Designing a minibinder against an AGD12-like protein

The target is the ADP-ribosylation factor GTPase-activating protein AGD12-like, from rosids.

Target sequence: MNNRAMELGRPGSGKRRLKDLLLLKDNRFCADCRAADPKWASANIGVFICLKCCGVHRSLGSHISKVLSVTLDEWNDDEIDAMIEVGGNSSANAIYEAYIPEGYSKPGPDATHEQRSKFIRLEMIK

Starting minibinder, 63 residues: ISYEAFQEFIEAMRNSGNASGSEREELRKQKRILARFLRYRIAHSDSSDREPLERQLRALERA

Structure prediction before any mutation:
């Protein structure tokens, strides 16, 4: 079964392709804090994130992180292709979290906004 | 990505000639992912932010 052939029959519709990506085990947990069942994404980075981490990403500006809702926003093909090329939250994190400097730690699902912001700004703002 | 993390990745790319084939393939994938992120930032940033990002992208592409 060629996922690409089925999805190309409906240009501009990204919801089926995104649904398939969310079935990957990697994407069942927020890329930043591992909260379960993320419903948001940073489309340019290629990760799925929870509502709380989404708020931090929005505060960075869309020039750094283009935040989209998996369920409520329309996704163009470039955005979906980016998610597919990354291949899951673990693959992205191998890059962005490969080297965590002293004084920084990955937030948990219950971390404060400040803890999330400190870590996410490290990853995203250069 | 912090300056330190970016420099560690650049060094890993430069040392990849001694890595296994599967390790080199993983580094190439990571390079593509990071390059896409930098290009997005460059295309969507104002001129004052763009120059440092362009320097990073050039360094990445040379590695």
């Amino acid at each position: 079964m060629n996922n690409r052939a089925m999805e190309l029959g409906r240009p501009g519709s990204g919801k089926r392709r995104l649904k398939d990506l969310l079935l990957l085990k990697d994407n069942r947990f927020c890329a930043d804090c591992r909260a379960a069942d993320p419903k948001w994404a940073s489309a340019n980075i290629g990760v799925f994130i929870c509502l709380k981490c989404c708020g931090v990403h929005r505060s960075l500006g869309s020039h750094i992180s283009k935040v989209l809702s998996v369920t409520l926003d329309e996704w163009n093909d470039d955005e979906i292709d980016a998610m597919i090329e990354v291949g899951g939250n673990s693959s992205a994190n191998a890059i962005y979290e490969a080297y965590i400097p002293e004084g920084y730690s990955k937030p948990g699902p219950d971390a404060t906004h400040e803890q999330r912001s400190k870590f996410i700004r490290l990853e995203m703002i250069k | 990505i912090s300056y330190e993390a970016f420099q560690e990745f650049i060094e890993a790319m430069r040392n990849s000639g001694n890595a296994s084939g599967s390790e080199r393939e993983e580094l190439r994938k990571q390079k593509r992912i990071l390059a896409r992120f930098l290009r997005y930032r460059i295309a969507h940033s104002d001129s004052s932010d763009r120059e440092p990002l362009e320097r990073q992208l050039r360094a990445l592409e040379r590695a």

Every structure and every change in binding described here is a computational prediction, unconfirmed by measurement.

1. Binding of the target after the binder replacements S2F/R36Y/F37Q is predicted to deteriorate. In the binder's second helix, R36 lies against target A82 and forms a salt bridge with target E85, while F37 rests on target I45 and Y96. Binder S2, in the N-terminal loop, only grazes the target. The variant cannot be placed reliably. Losing both a charge pair and a hydrophobic contact is a plausible cause, and the starting design remains the parent sequence, on which the next round builds.

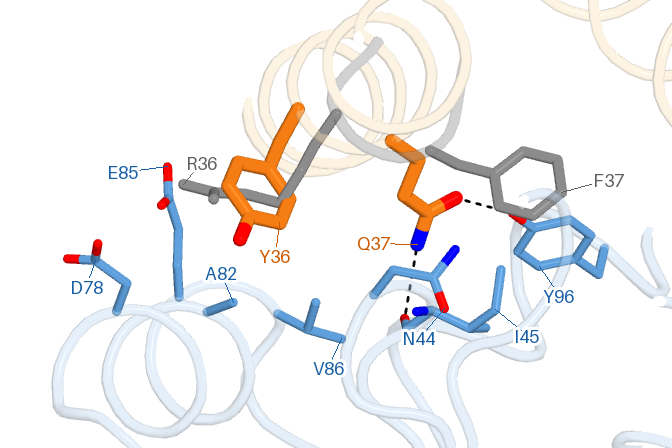
F37Q and R36Y near target I45, A82, E85 and Y96, with old side chains gray, new ones orange and target residues blue. The close-ups each come from a single predicted structure, whose polar contacts are dashed; the text follows the consensus of the predictions, so the two can differ.

2. Predicted binding after R36K is on par with that of the parent sequence. Lysine keeps the salt bridge to target E85, although the contact with target A82 goes, as does a hydrogen bond from binder K29 to target S91. Either long, positive side chain seems adequate beside this glutamate. The replacement is not kept.

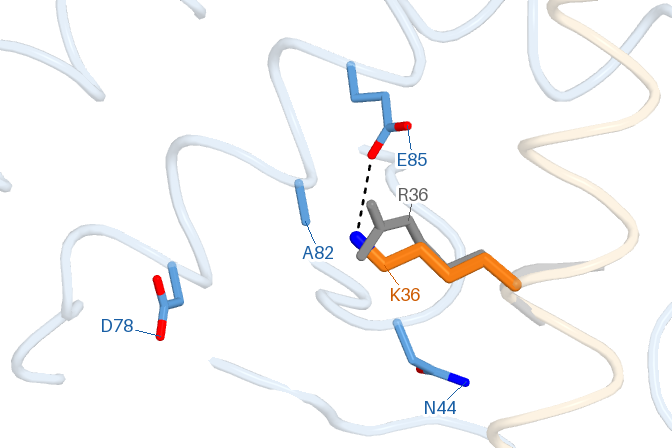
R36K beside target A82 and E85.

3. The A5Q/Y40T/L53Y variant's modelled engagement with the target fades sharply. Binder Y40, in helix 2, lies against target N44 and H63 and hydrogen-bonds to the backbone of target S62. Binder A5 in helix 1 only brushes target Y99, and L53 in helix 3 has no stable contact. No dependable binding mode emerges. Shrinking the ring to a threonine is the main suspect, though it is not tested alone. The parent sequence stands.

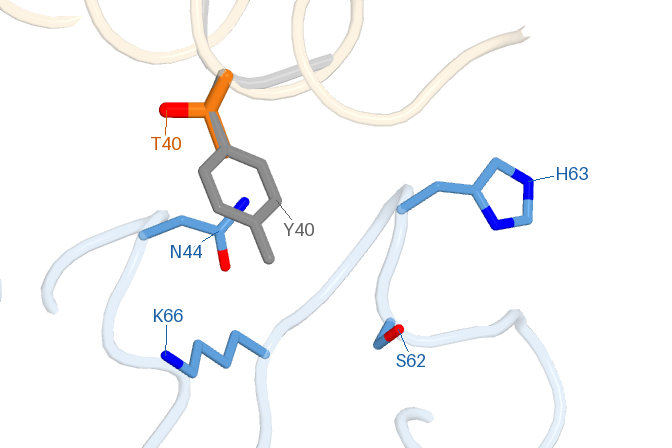
Y40T laid onto the parent's pose, with target N44, S62, H63 and K66.

4. Here's the takeaway for Y40K: predicted binding deteriorates severely. This round isolates binder position 40, and again the variant finds no convincing placement. Lysine offers no flat face to target N44 and H63, and it would bring a positive charge near target K66. Either could contribute to the loss. Y40 stays.

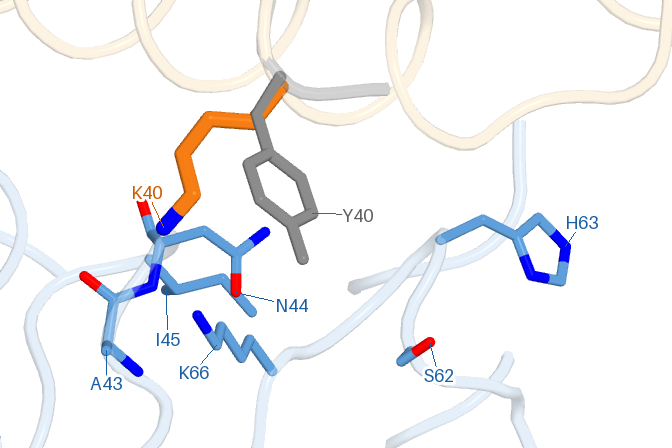
Y40K superimposed on the parent's pose, near target N44, H63 and K66.

5. Predicted affinity class for E8L/Y40F: essentially unaltered. In binder helix 1, L8 touches target Y99 as glutamate does. F40 keeps the ring against target N44 and H63 but has no hydroxyl for the bond to target S62. Set beside the lysine result, this suggests that the ring matters more than the hydrogen bond. Neither replacement is adopted.

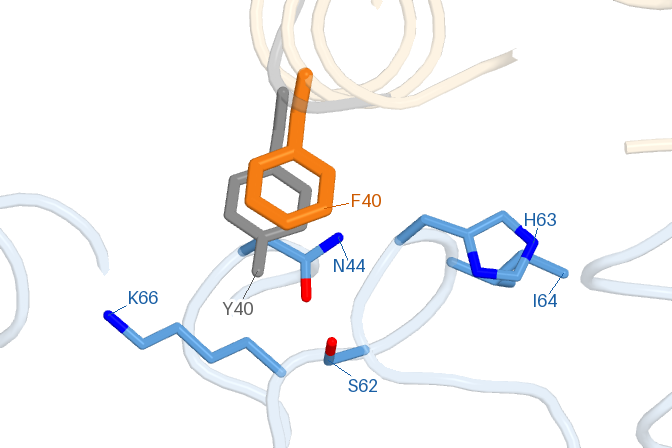
Y40F among target N44, S62 and H63.

6. I1M/E4N/I33V in the binder is expected to raise affinity for the target. At the N-terminus, M1 keeps the backbone hydrogen bond to target E123 and adds packing against target I95 and Y96. V33 in helix 2 meets target V86 and I95 just as isoleucine does, and position 4 in helix 1 has no lasting contact before or after. Binder Y40 also gains contact with target K66. A flexible methionine reaching a hydrophobic patch could explain the gain, but the replacements are not separated. All three enter the parent sequence.

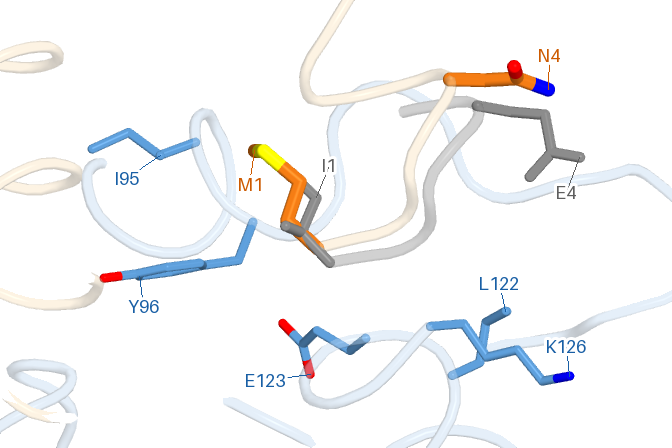
I1M and E4N, with target I95, Y96 and E123.

7. Binding of the target by this binder after F37Y is predicted to improve. The ring still sits on target I45 and Y96, and its new hydroxyl forms a hydrogen bond to the backbone of target M124. Because this is a single replacement, the gain belongs to position 37, most likely through adding a polar bond without giving up hydrophobic packing. Y37 is carried forward.

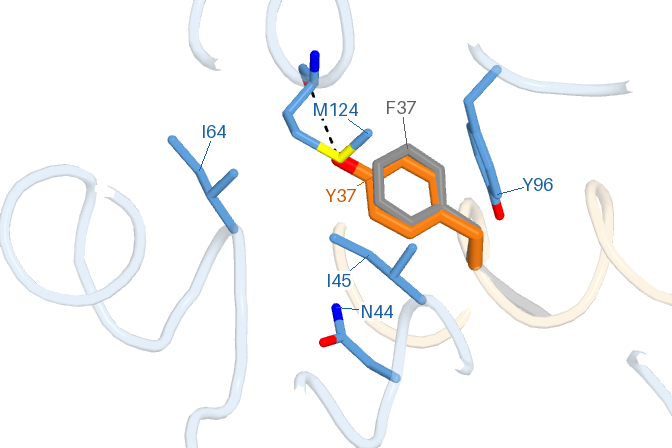
F37Y among target I45, Y96 and M124.

8. Computed binding after R41F/P52R is far worse than that of the parent sequence. Binder R41, in helix 2, rests on target I64 and hydrogen-bonds to the backbone of target M124, whereas P52 in helix 3 makes no regular contact. The variant has no trustworthy pose. Phenylalanine cannot donate arginine's hydrogen bond, which may be the problem, although replacing the proline could also affect the binder's fold. Both replacements are dropped.

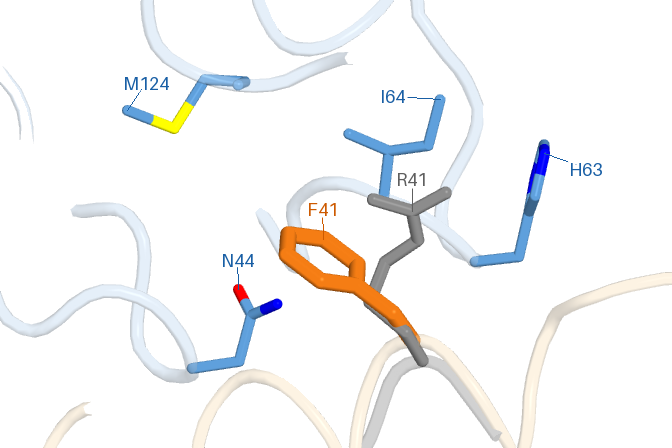
R41F overlaid on the parent's pose, beside target H63, I64 and M124.

9. The V33F/Y37M/H44S variant's engagement with the target is predicted to fall steeply. All three positions line binder helix 2: V33 meets target V86 and I95, Y37 meets target I45, Y96 and M124, and H44 meets target H63. Phenylalanine may crowd a site suited to a smaller branched residue, while methionine and serine remove rings that make contact. With no reliable complex to inspect, these effects cannot be told apart. The parent sequence is unchanged.

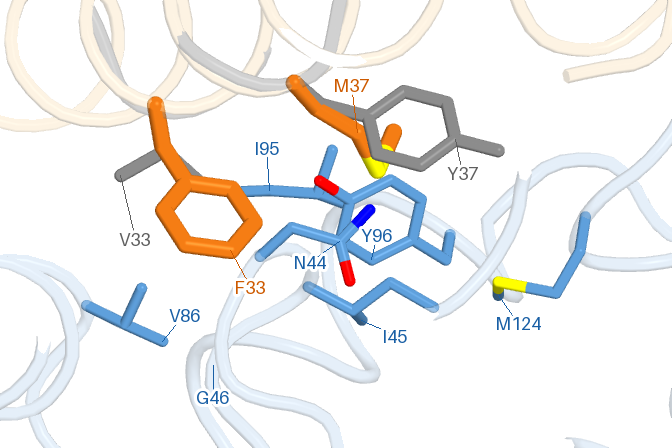
V33F and Y37M laid onto the parent's pose, with target I45, V86, I95 and Y96.

10. The takeaway for F9Y: modelled binding deteriorates. Binder F9, in helix 1, only skims target Y99, and Y9 has no persistent contact. Binder A5 loses its contact with target Y99, while binder R32, V33 and Y40 gain packing on target E85, Y96 and S62, respectively. These mixed shifts do not explain the decline. F9 is retained.

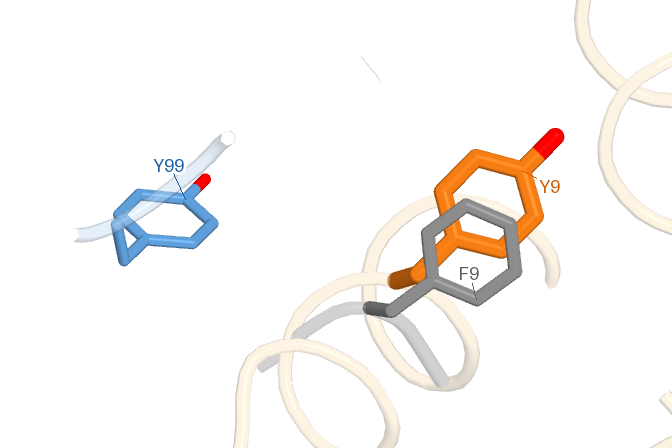
F9Y near target Y99.

11. Computed affinity class for Q7M/E8F/G17A: improved. In binder helix 1, position 8 trades a glutamate against target Y99 for a phenylalanine against target A98. Neighbouring position 7 and loop position 17 have no stable contact in either form. Binder M1, S2 and Y3 gain backbone-to-backbone hydrogen bonds with target M124, E123 and K126, respectively, while binder A5 and Y40 let go of target Y99 and K66. The nonpolar ring and the better-anchored N-terminus may both help, though no single replacement can be credited. The variant becomes the parent sequence.

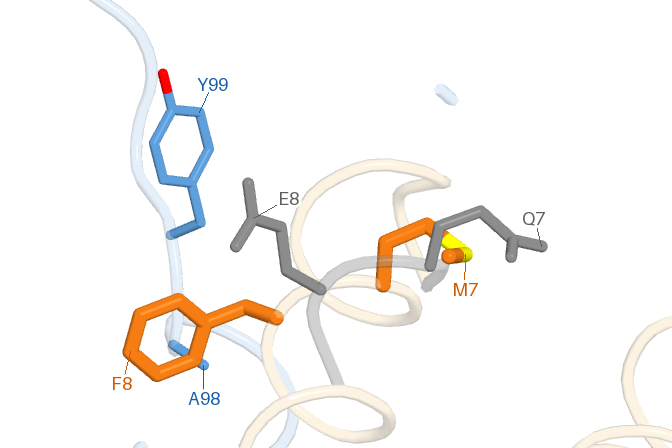
E8F and Q7M, with target A98 and Y99.

12. Y3R/L34M in the binder is expected to increase affinity for the target. At the start of helix 1, R3 keeps the hydrogen bond to target K126, which runs between backbones and so need not depend on the side chain. In helix 2, M34 lies on target I95 as leucine does, while binder M1 loses its contact with that residue. The contacts offer no clear reason for the gain. Both replacements are kept.

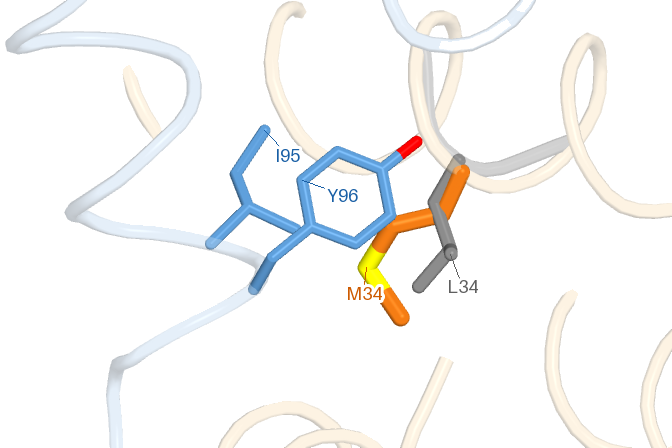
L34M beside target I95 and Y96.

13. Binding of the target after S2A/R41F/H44N is predicted to deteriorate greatly. In the parent sequence, S2 pairs its backbone with target E123 and H44 leans on target H63. Binder R41 still touches target I64, but now hydrogen-bonds to the backbone of target H63. The variant settles into no credible position. R41F also features in the large loss of round 8, which strengthens the case for arginine without isolating it. Nothing is carried forward.

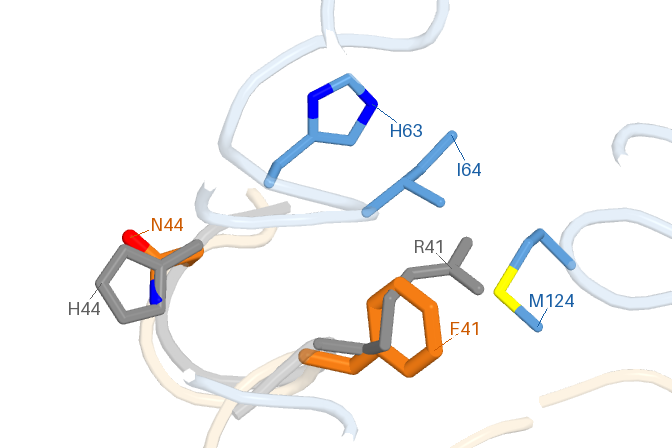
R41F and H44N near target H63, I64 and M124.

14. Modelled binding after S2A/R3K/Y40H is worse than that of the parent sequence. H40 preserves tyrosine's contacts with target N44, H63 and S62, so the visible damage is at the binder's N-terminus. Positions 1, 2 and 3 lose their backbone bonds to target M124, E123 and K126, and M1 leaves target Y96. Binder K3 now touches target Y99, while binder N4 no longer does. Release of this segment is a reasonable explanation, though a cost from histidine is not excluded. The variant is set aside.

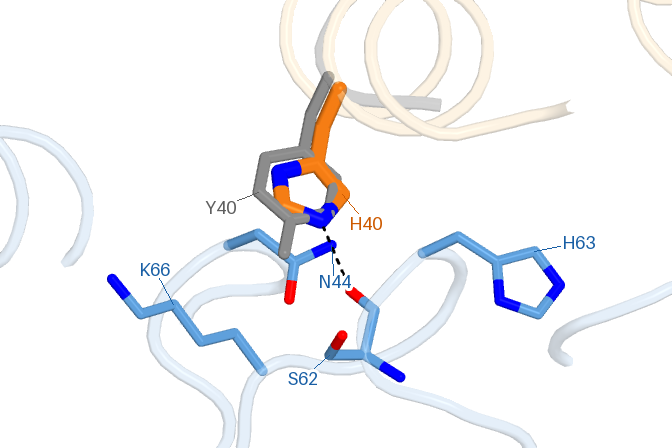
Y40H with target N44, S62 and H63.

15. The Q30Y/R36M/R41M variant's computed engagement with the target fades drastically. Along helix 2 of the parent sequence, Q30 contacts target I95, R36 contacts target A82, and R41 contacts target H63 and I64. The variant's placement is too uncertain to read. Methionine keeps much of arginine's length but lacks its charge and hydrogen-bond donors, which may matter near target E85 and the H63 backbone. The bulkier Y30 could contribute too. The parent sequence stays.

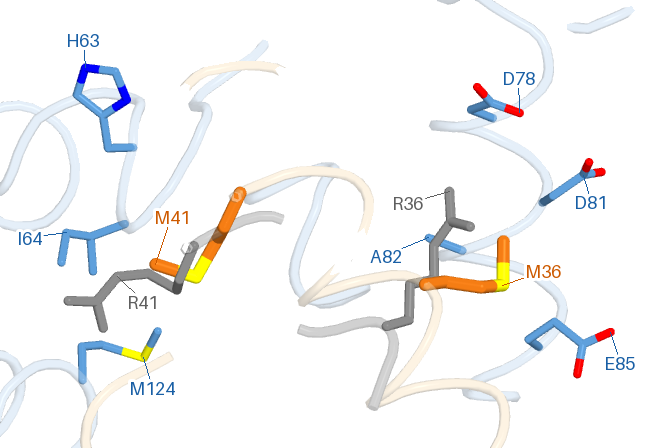
R36M and R41M, with target H63, I64, A82 and E85.

16. Here's the takeaway for N4H/K29L/R36Q: binding is predicted to weaken greatly. Binder position 4 stays against target Y99. In helix 2, K29 hydrogen-bonds to the backbone of target V86, whereas L29 merely grazes target E85. Q36 exchanges packing on target A82 for a hydrogen bond to the backbone of target N44, and binder M1 gains a backbone bond to target E123. These additions apparently fail to compensate, perhaps because two positive charges are removed near an acidic part of the target. None of the replacements is kept.

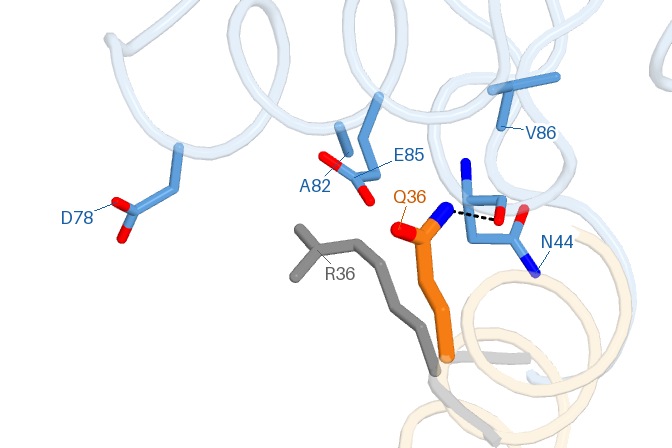
R36Q among target N44, D78, A82 and E85.

17. Expected affinity class for M1V/Q30F/Y37E: compromised. V1 still touches target Y96 but loses the backbone bond to target M124, and F30 takes glutamine's place on target I95. E37 keeps only target I45, giving up tyrosine's contacts with target Y96 and M124. Binder N4 and R41 also lose packing on target Y99 and I64, while binder K29 gains it on target V86. Putting a carboxylate on a hydrophobic patch is probably costly, although this round does not isolate it. The parent sequence is retained.

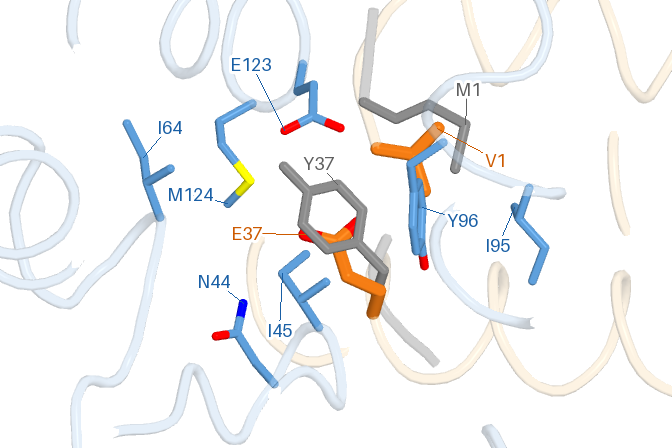
Y37E and M1V, with target I45, Y96 and M124.

18. E11D in the binder is expected to leave affinity for the target about the same. Neither residue at this helix 1 position holds a contact with the target, and aspartate shortens the side chain without altering its charge, which fits a neutral result. The replacement is not adopted.

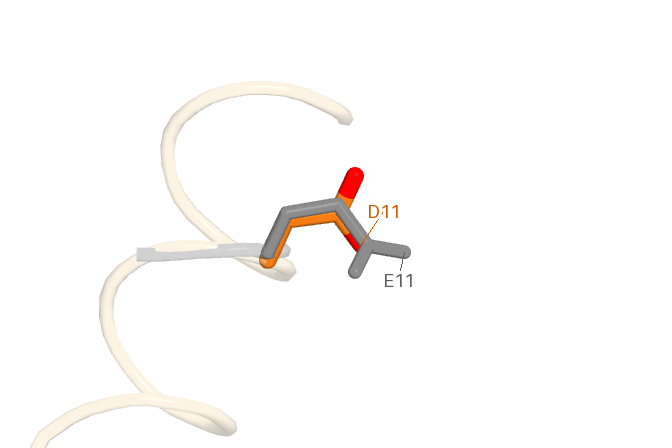
E11D, with no target residue close enough to be drawn.

The best design overall comes from round 12 and carries I1M/Y3R/E4N/Q7M/E8F/G17A/I33V/L34M/F37Y. It is predicted to bind far better than the starting design, with a confidently modelled interface.

Final sequence: MSRNAFMFFIEAMRNSANASGSEREELRKQKRVMARYLRYRIAHSDSSDREPLERQLRALERA

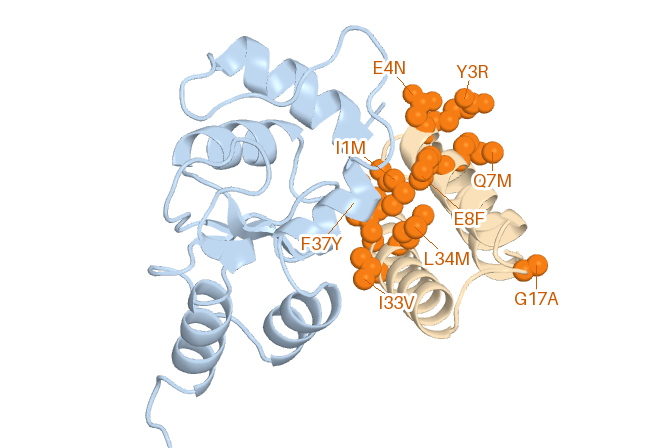
The final complex, with the target pale blue, the binder pale orange and the side chains that differ from the start as orange spheres.

The predictions favor a binder whose second helix carries most of the interface. At its centre they favor a modest branched residue at 33 on target V86 and I95, with Q30 and M34 also covering target I95. Tyrosine is preferred at 37, where it packs against target I45 and Y96 and bonds to the target's M124 backbone. Position 40 appears to need an aromatic ring against target N44 and H63, with the hydroxyl optional, and binder H44 adds a further contact with target H63.

Around this centre, the predictions favor long, positive side chains on the binder: K29 at the backbone of target V86, R32 paired with target E85, arginine or lysine at 36, and R41 at target H63 and I64. They also favor an N-terminus whose first three residues pair through the backbone with target E123, M124 and K126, supported by binder M1, N4 and F8 on target Y96, Y99 and A98, respectively.

The clearest things to avoid are lysine at binder position 40 and tyrosine at 9, each of which lowers predicted binding on its own. Combined replacements also argue, less directly, against removing the ring at 37, putting uncharged residues at 29, 36 or 41, and loosening the N-terminal backbone pairing.